# Editing an antibody Fv against a Rhodothermus S30EA protein

The starting design is an antibody Fv that sits across the strands of its target, the putative sigma 54 modulation protein/ribosomal protein S30EA from Rhodothermus. All structures and binding outcomes here are computed predictions, with nothing measured experimentally.

Target: MEIPEIAFEYYSENHELTDALKAKVEQRIQKLAKKHHDITGVSVAIQRVEHTHTPHAYRARVVVYHKPENVVATEVAPTVEESLLRALDSVERQVREQRRKLREQWKRP

Starting design: VH: QVQLVQSGAEVKKPGASVKVSCKAFGYTFNTFFIHWVRQAPGQGLEWVGWIFPKNGVTNYAQKFQGRVTMTRDTSISTAYMELSRLRSDDTAVYYCARPPDHYPALAIWGQGTMVTVSS VL: DIQMTQSPSSVSASVGDRVTIACRASESIREDLNWYQQRPGKAPQLLIYAASSLESGVPSRFSGSGSGTDFTLTINSLQPEDFATYYCQQQYNDPLTFGGGTKLEIK

Numbering is sequential along each chain. Binder residues are marked VH or VL.

VH Phe33, Phe52 and Val57 gather around target Ala7, while VH Trp50 and VL Asp94 rest against target Tyr65. CDR-H3 follows target Tyr11, Ser12 and Glu13, and VL Asp32 forms a salt bridge with target Arg61. Each step edits the parent sequence, meaning the best design so far.

## Step 1: VH phenylalanine 32 to histidine

Is VH phenylalanine 32 to histidine a gain, a loss or neutral for binding?

Result: A predicted gain, and the edit is carried forward. In CDR-H1, phenylalanine makes no lasting target contact, whereas histidine grazes target Glu9 and Tyr11. A polar ring may suit these neighbours better.

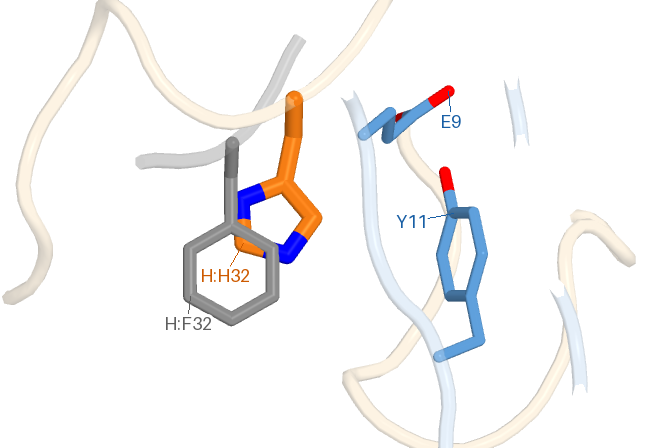
VH phenylalanine 32 (gray) to histidine (orange), with target Glu9 and Tyr11 (blue). Dashes in these pictures mark polar contacts in a single prediction; some don't hold up in repeat predictions, and the text doesn't count them.

## Step 2: VH proline 99 to glycine

Can I order VH proline 99 to glycine without worrying about losing binding?

Result: No, predicted binding drops, so proline stays. This CDR-H3 proline lies against target Tyr11. Glycine loses that contact, and VH His102 loses target Glu13, suggesting that the rigid proline also shapes the loop.

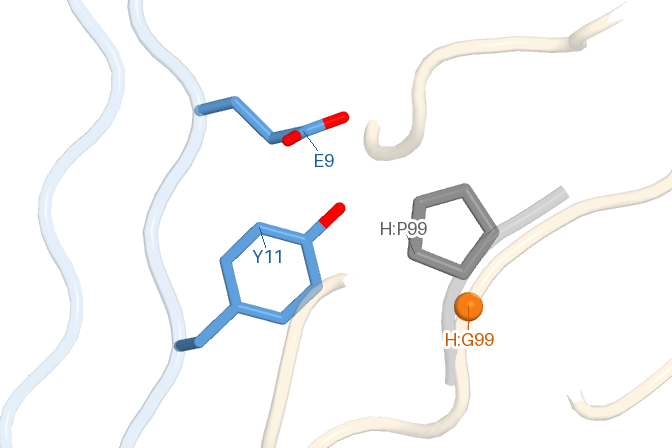
VH proline 99 to glycine, with target Glu9 and Tyr11.

## Step 3: VH threonine 31 to glutamate

Is VH threonine 31 to glutamate expected to keep, gain or lose binding?

Result: It is expected to keep it, and the parent sequence stands. Neither residue engages the target steadily from this CDR-H1 position, so the new charge apparently finds no partner.

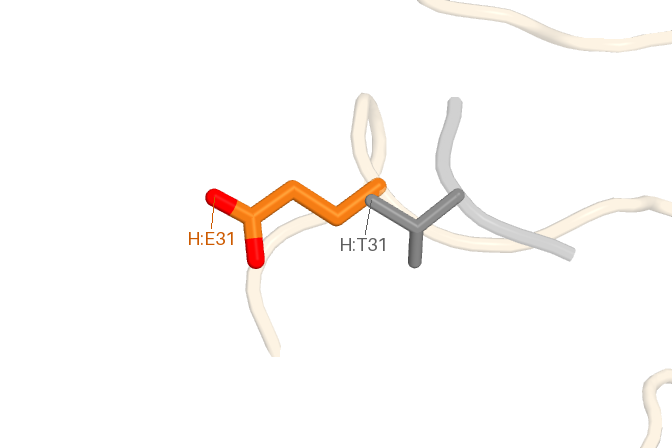
VH threonine 31 to glutamate, with no target residue close enough to draw.

## Step 4: VH tyrosine 103 to histidine

Which label fits VH tyrosine 103 to histidine: gain, loss or neutral?

Result: Neutral in the prediction, so tyrosine stays. This CDR-H3 position trades contact with target Gln47 for a light touch on target Tyr11. VH His32 gains a hydrogen bond to the target Tyr10 backbone and closer contact with target Tyr11, and VH Trp50 reaches target Ala7. These additions may offset the loss.

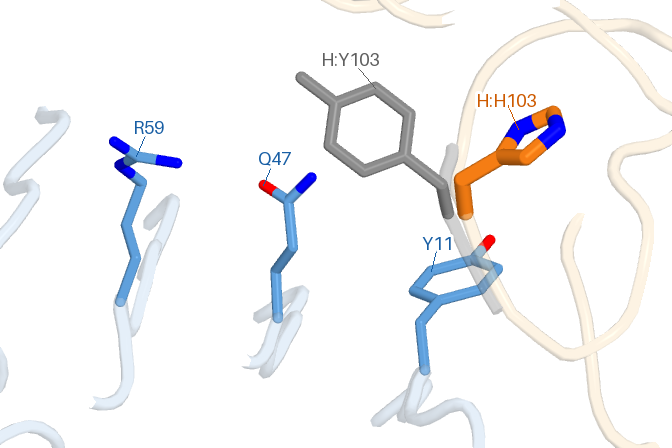
VH tyrosine 103 to histidine, with target Tyr11, Gln47 and Arg59.

## Step 5: VH tyrosine 103 to leucine

Can I order VH tyrosine 103 to leucine without sacrificing binding?

Result: Yes, predicted binding holds steady, though the edit is not adopted. Leucine also gives up target Gln47 and brushes target Tyr11. VH His32 gains the same contacts as in step 4, while VH Asp101 loses its backbone hydrogen bond with target Ser12. An aromatic ring seems dispensable here.

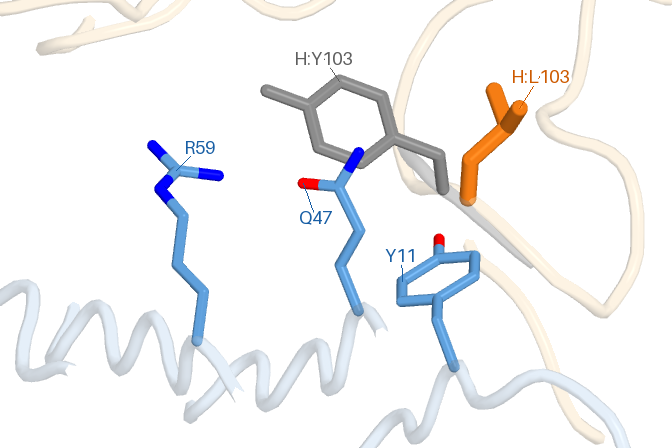
VH tyrosine 103 to leucine, with target Tyr11, Gln47 and Arg59.

## Step 6: VH histidine 102 to tyrosine

Should VH histidine 102 to tyrosine keep, gain or lose binding?

Result: It is predicted to keep it, and histidine stays. Either ring lies against target Glu13 from CDR-H3, which probably explains the tie.

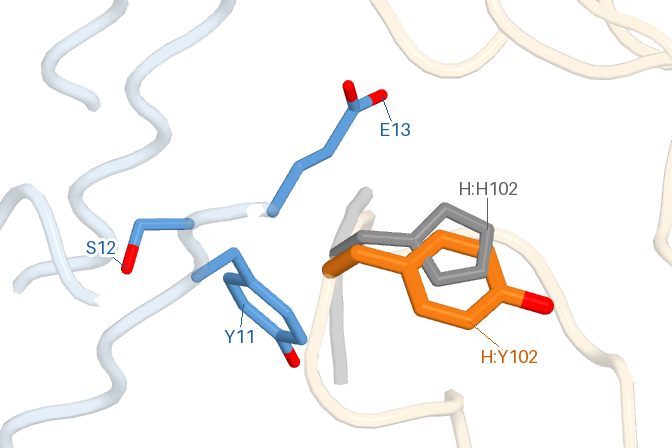
VH histidine 102 to tyrosine, with target Tyr11, Ser12 and Glu13.

## Step 7: VH threonine 31 to tyrosine

Does VH threonine 31 to tyrosine count as gain, loss or neutral?

Result: A predicted loss, so threonine remains. Neither side chain makes a stable target contact, and the contacts do not explain the drop.

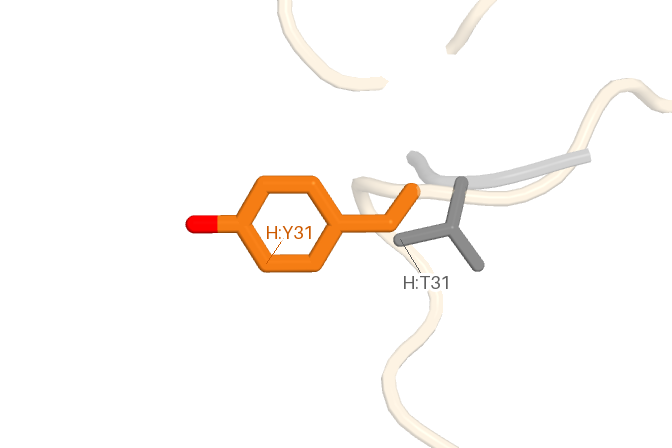
VH threonine 31 to tyrosine, with no target residue close enough to draw.

## Step 8: VL aspartate 94 to glutamine

Can I make VL aspartate 94 to glutamine without losing binding?

Result: Yes, binding is expected to hold, and the parent sequence is unchanged. In CDR-L3, aspartate's hydrogen bond to target Asn70 gives way to glutamine resting on target Tyr65. VH Trp50 and Val57 gain contact with target Ala7, and VH Val57 with target Glu5. The exchange appears roughly even.

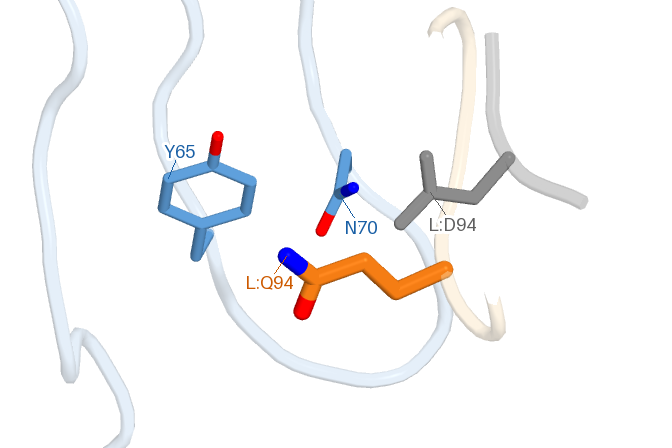
VL aspartate 94 to glutamine, with target Tyr65 and Asn70.

## Step 9: VH phenylalanine 52 to arginine

Would you expect VH phenylalanine 52 to arginine to keep, gain or lose binding?

Result: A large gain is predicted, and arginine joins the parent sequence. From CDR-H2, phenylalanine contacts only target Ala7. Arginine keeps that contact, extends to target Gly41 and Tyr65, and forms a salt bridge with target Glu9. VH Lys54 also meets target Ala7. Arginine's long stem probably covers the strand surface while delivering a positive charge to the glutamate.

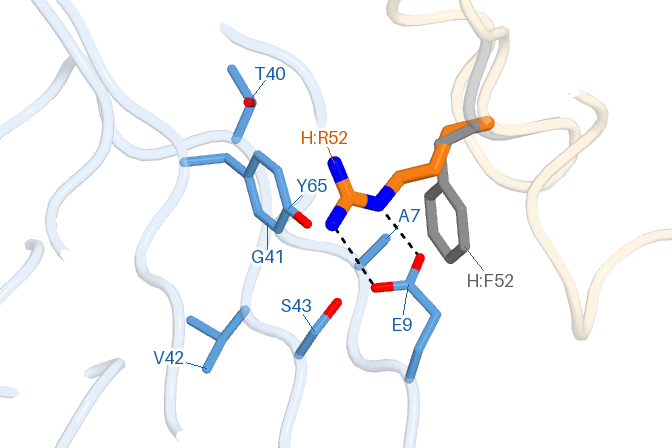
VH phenylalanine 52 to arginine, with target residues including Ala7, Glu9, Gly41 and Tyr65.

## Step 10: VH tryptophan 50 to leucine

Is VH tryptophan 50 to leucine a gain, a loss or neutral?

Result: A large predicted loss, so tryptophan stays. Its broad ring in CDR-H2 meets target Tyr65, a contact leucine lacks. Salt bridges from VH Arg52 to target Glu9 and from VL Asp32 to target Arg59 also vanish, although hydrogen bonds appear elsewhere to target Glu9 and Asn70. Tryptophan may help position the nearby VH Arg52.

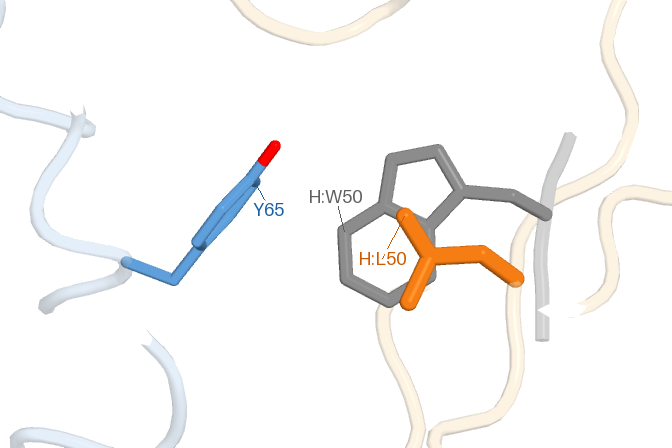
VH tryptophan 50 to leucine, with target Tyr65.

## Step 11: VH arginine 52 to tyrosine

Can I order VH arginine 52 to tyrosine without risking binding?

Result: No, predicted binding falls sharply, and arginine stays. Tyrosine retains target Ala7 and hydrogen-bonds to the target Phe8 backbone, but gives up target Glu9, Gly41 and Tyr65. Other contacts shift both ways. A neutral ring apparently cannot replace arginine's charge and reach.

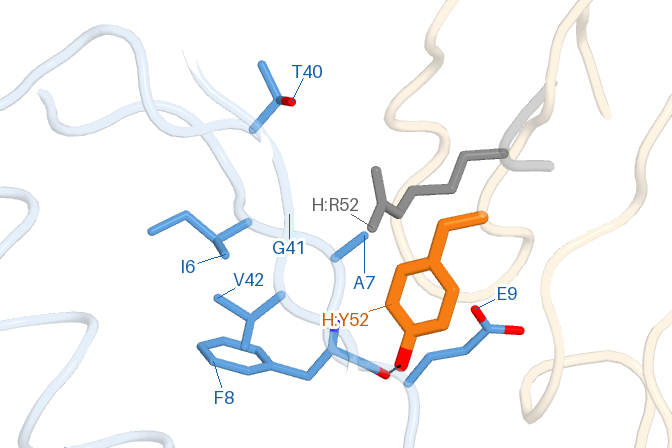
VH arginine 52 to tyrosine, with target residues including Ala7, Phe8 and Glu9.

## Step 12: VL glutamine 91 to tryptophan

Is VL glutamine 91 to tryptophan likely to keep, gain or lose binding?

Result: A large loss is predicted, so glutamine remains. This CDR-L3 residue hydrogen-bonds through its backbone to target Arg61. The variant cannot be placed reliably on the target, so crowding by the bulky ring is only a possibility.

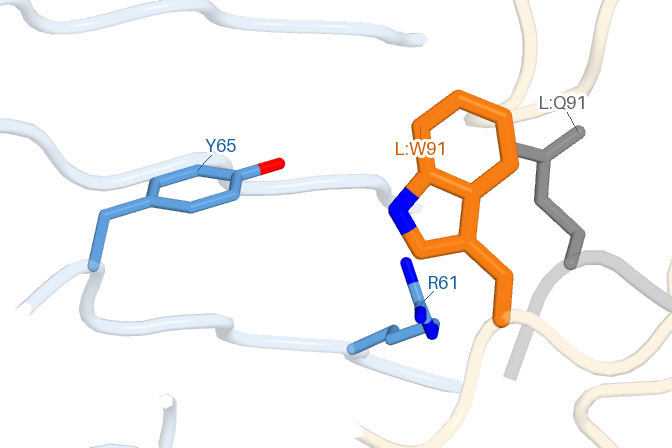
VL glutamine 91 to tryptophan, with target Arg61 and Tyr65.

## Step 13: VH proline 100 to serine

Which label fits VH proline 100 to serine: gain, loss or neutral?

Result: A predicted gain, and serine is carried forward. Both residues only skim target Tyr11 from CDR-H3, so the contacts offer no explanation. Serine might let the loop settle more comfortably.

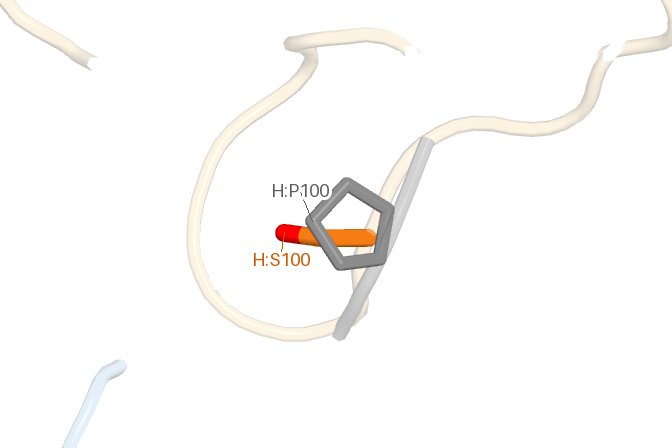
VH proline 100 to serine, with no target residue close enough to draw.

## Step 14: VL aspartate 94 to glutamine

Can I order VL aspartate 94 to glutamine in the current parent sequence without losing binding?

Result: No, predicted binding drops steeply, and aspartate stays. It only brushes target Tyr65 and Asn70, yet the glutamine variant has no dependable placement. This edit is neutral in step 8, before VH Arg52 and Ser100 arrive, so its effect seems to depend on the surrounding sequence.

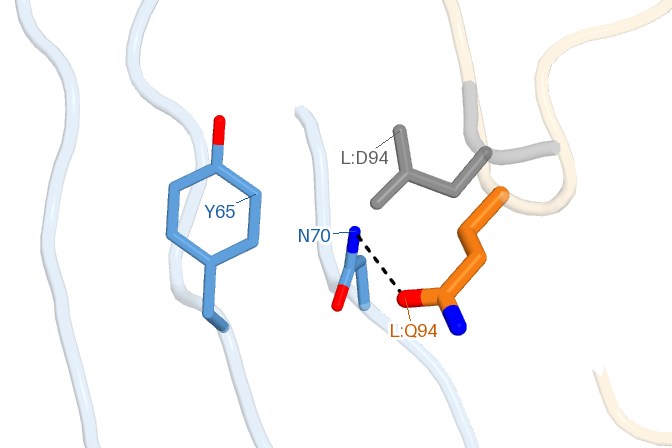
VL aspartate 94 to glutamine, with target Tyr65 and Asn70.

## Step 15: VH arginine 52 to isoleucine

Should VH arginine 52 to isoleucine keep, gain or lose binding?

Result: It is expected to lose binding, so arginine remains. The shorter, uncharged isoleucine merely grazes target Ala7 and Thr40. New contacts elsewhere with target Glu5, Glu9 and Asn70 apparently cannot repay the lost salt bridge and surface coverage.

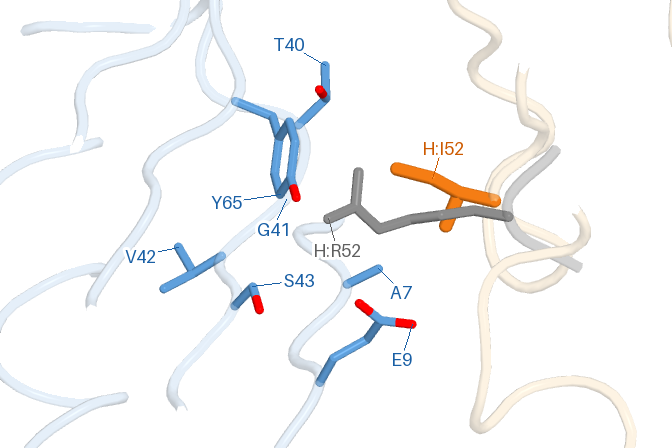
VH arginine 52 to isoleucine, with target residues including Ala7, Glu9, Thr40 and Tyr65.

## Step 16: VH tyrosine 103 to glutamate

Does VH tyrosine 103 to glutamate count as gain, loss or neutral?

Result: A large predicted loss, and tyrosine stays. Tyrosine leans on target Gln47, while the variant's position is uncertain. Since histidine and leucine are tolerated in an earlier parent sequence, negative charge may be the problem, perhaps through repulsion from target Glu13.

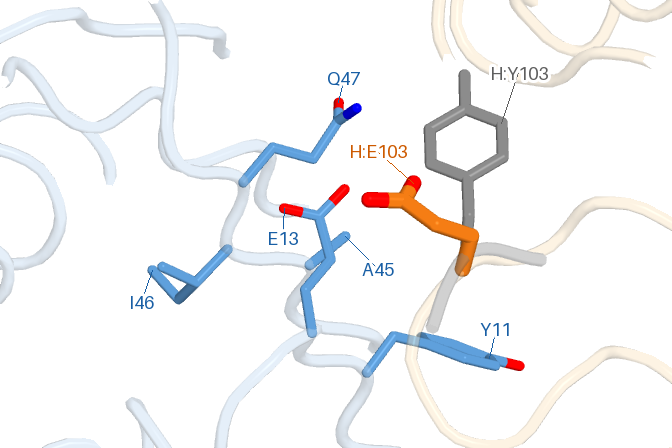
VH tyrosine 103 to glutamate, laid onto the parent sequence's pose, with target residues including Tyr11, Glu13 and Gln47.

## Step 17: VL aspartate 32 to glutamine

Can I make VL aspartate 32 to glutamine without worrying about binding?

Result: No, predicted binding is far weaker, so aspartate remains. From CDR-L1 it lies against target Arg61 and forms a salt bridge with it. The variant yields no trustworthy arrangement, plausibly because neutral glutamine cannot supply that charge pair.

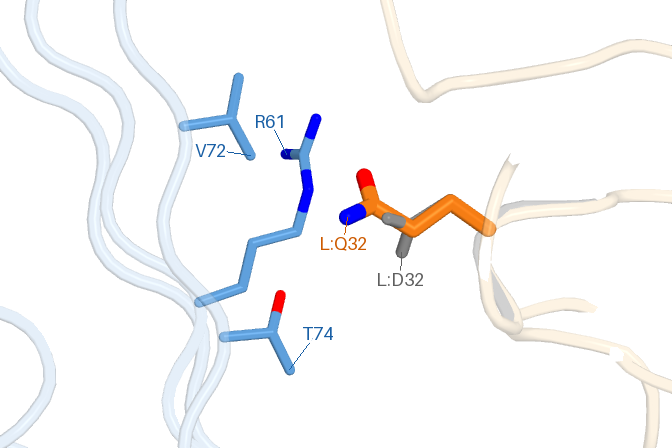
VL aspartate 32 to glutamine, laid onto the parent sequence's pose, with target Arg61, Val72 and Thr74.

## Step 18: VH serine 100 to tryptophan

Is VH serine 100 to tryptophan expected to keep, gain or lose binding?

Result: A large loss is expected, and serine stays. Both residues touch target Tyr11 only lightly. VH Arg52 gains a hydrogen bond to the target Ala7 backbone and VH His102 meets target Ser12, while VH Lys54 leaves target Ala7. These shifts do not explain the drop, though tryptophan's bulk may strain the loop.

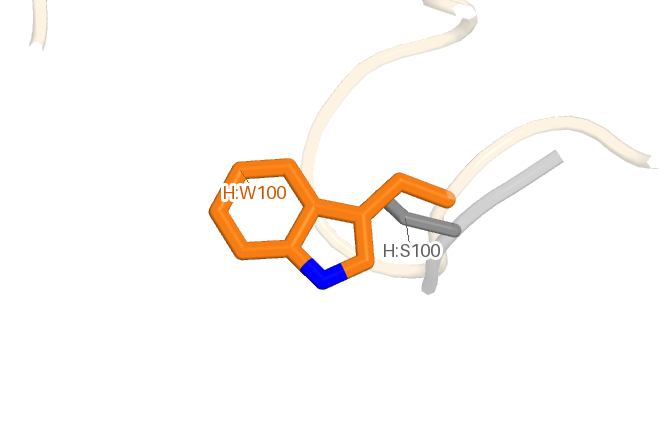
VH serine 100 to tryptophan, with no target residue close enough to draw.

## What this target wants

Best design: VH: QVQLVQSGAEVKKPGASVKVSCKAFGYTFNTHFIHWVRQAPGQGLEWVGWIRPKNGVTNYAQKFQGRVTMTRDTSISTAYMELSRLRSDDTAVYYCARPSDHYPALAIWGQGTMVTVSS VL: DIQMTQSPSSVSASVGDRVTIACRASESIREDLNWYQQRPGKAPQLLIYAASSLESGVPSRFSGSGSGTDFTLTINSLQPEDFATYYCQQQYNDPLTFGGGTKLEIK

It carries three VH edits: phenylalanine 32 to histidine, phenylalanine 52 to arginine and proline 100 to serine. Its predicted binding is far better than the starting design's, and its interface is modelled with confidence.

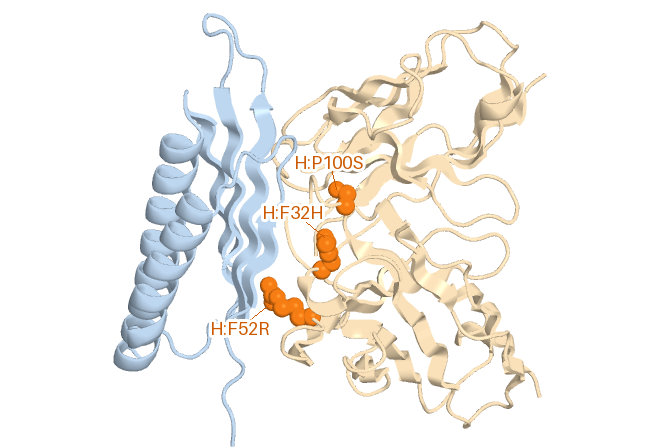
The final complex, with the target pale blue, the binder pale orange and the changed side chains as orange spheres.

The predictions favor complementary charges across the target's strands: a long, positive side chain at VH 52 for target Glu9, and an acid at VL 32 for target Arg61. VL Glu31 also pairs with target Arg59, though no step tests it. They favor a broad aromatic ring at VH 50 against target Tyr65 and, around target Tyr11, proline at VH 99, histidine at VH 32 and a small serine at VH 100.

There appears to be latitude for tyrosine at VH 102 and for histidine or leucine at VH 103, at least in the sequence tested. The predictions advise against tryptophan at VH 100 or VL 91, glycine at VH 99, tyrosine at VH 31 and glutamate at VH 103. With VH Arg52 and Ser100 in place, they also favor keeping aspartate at VL 94.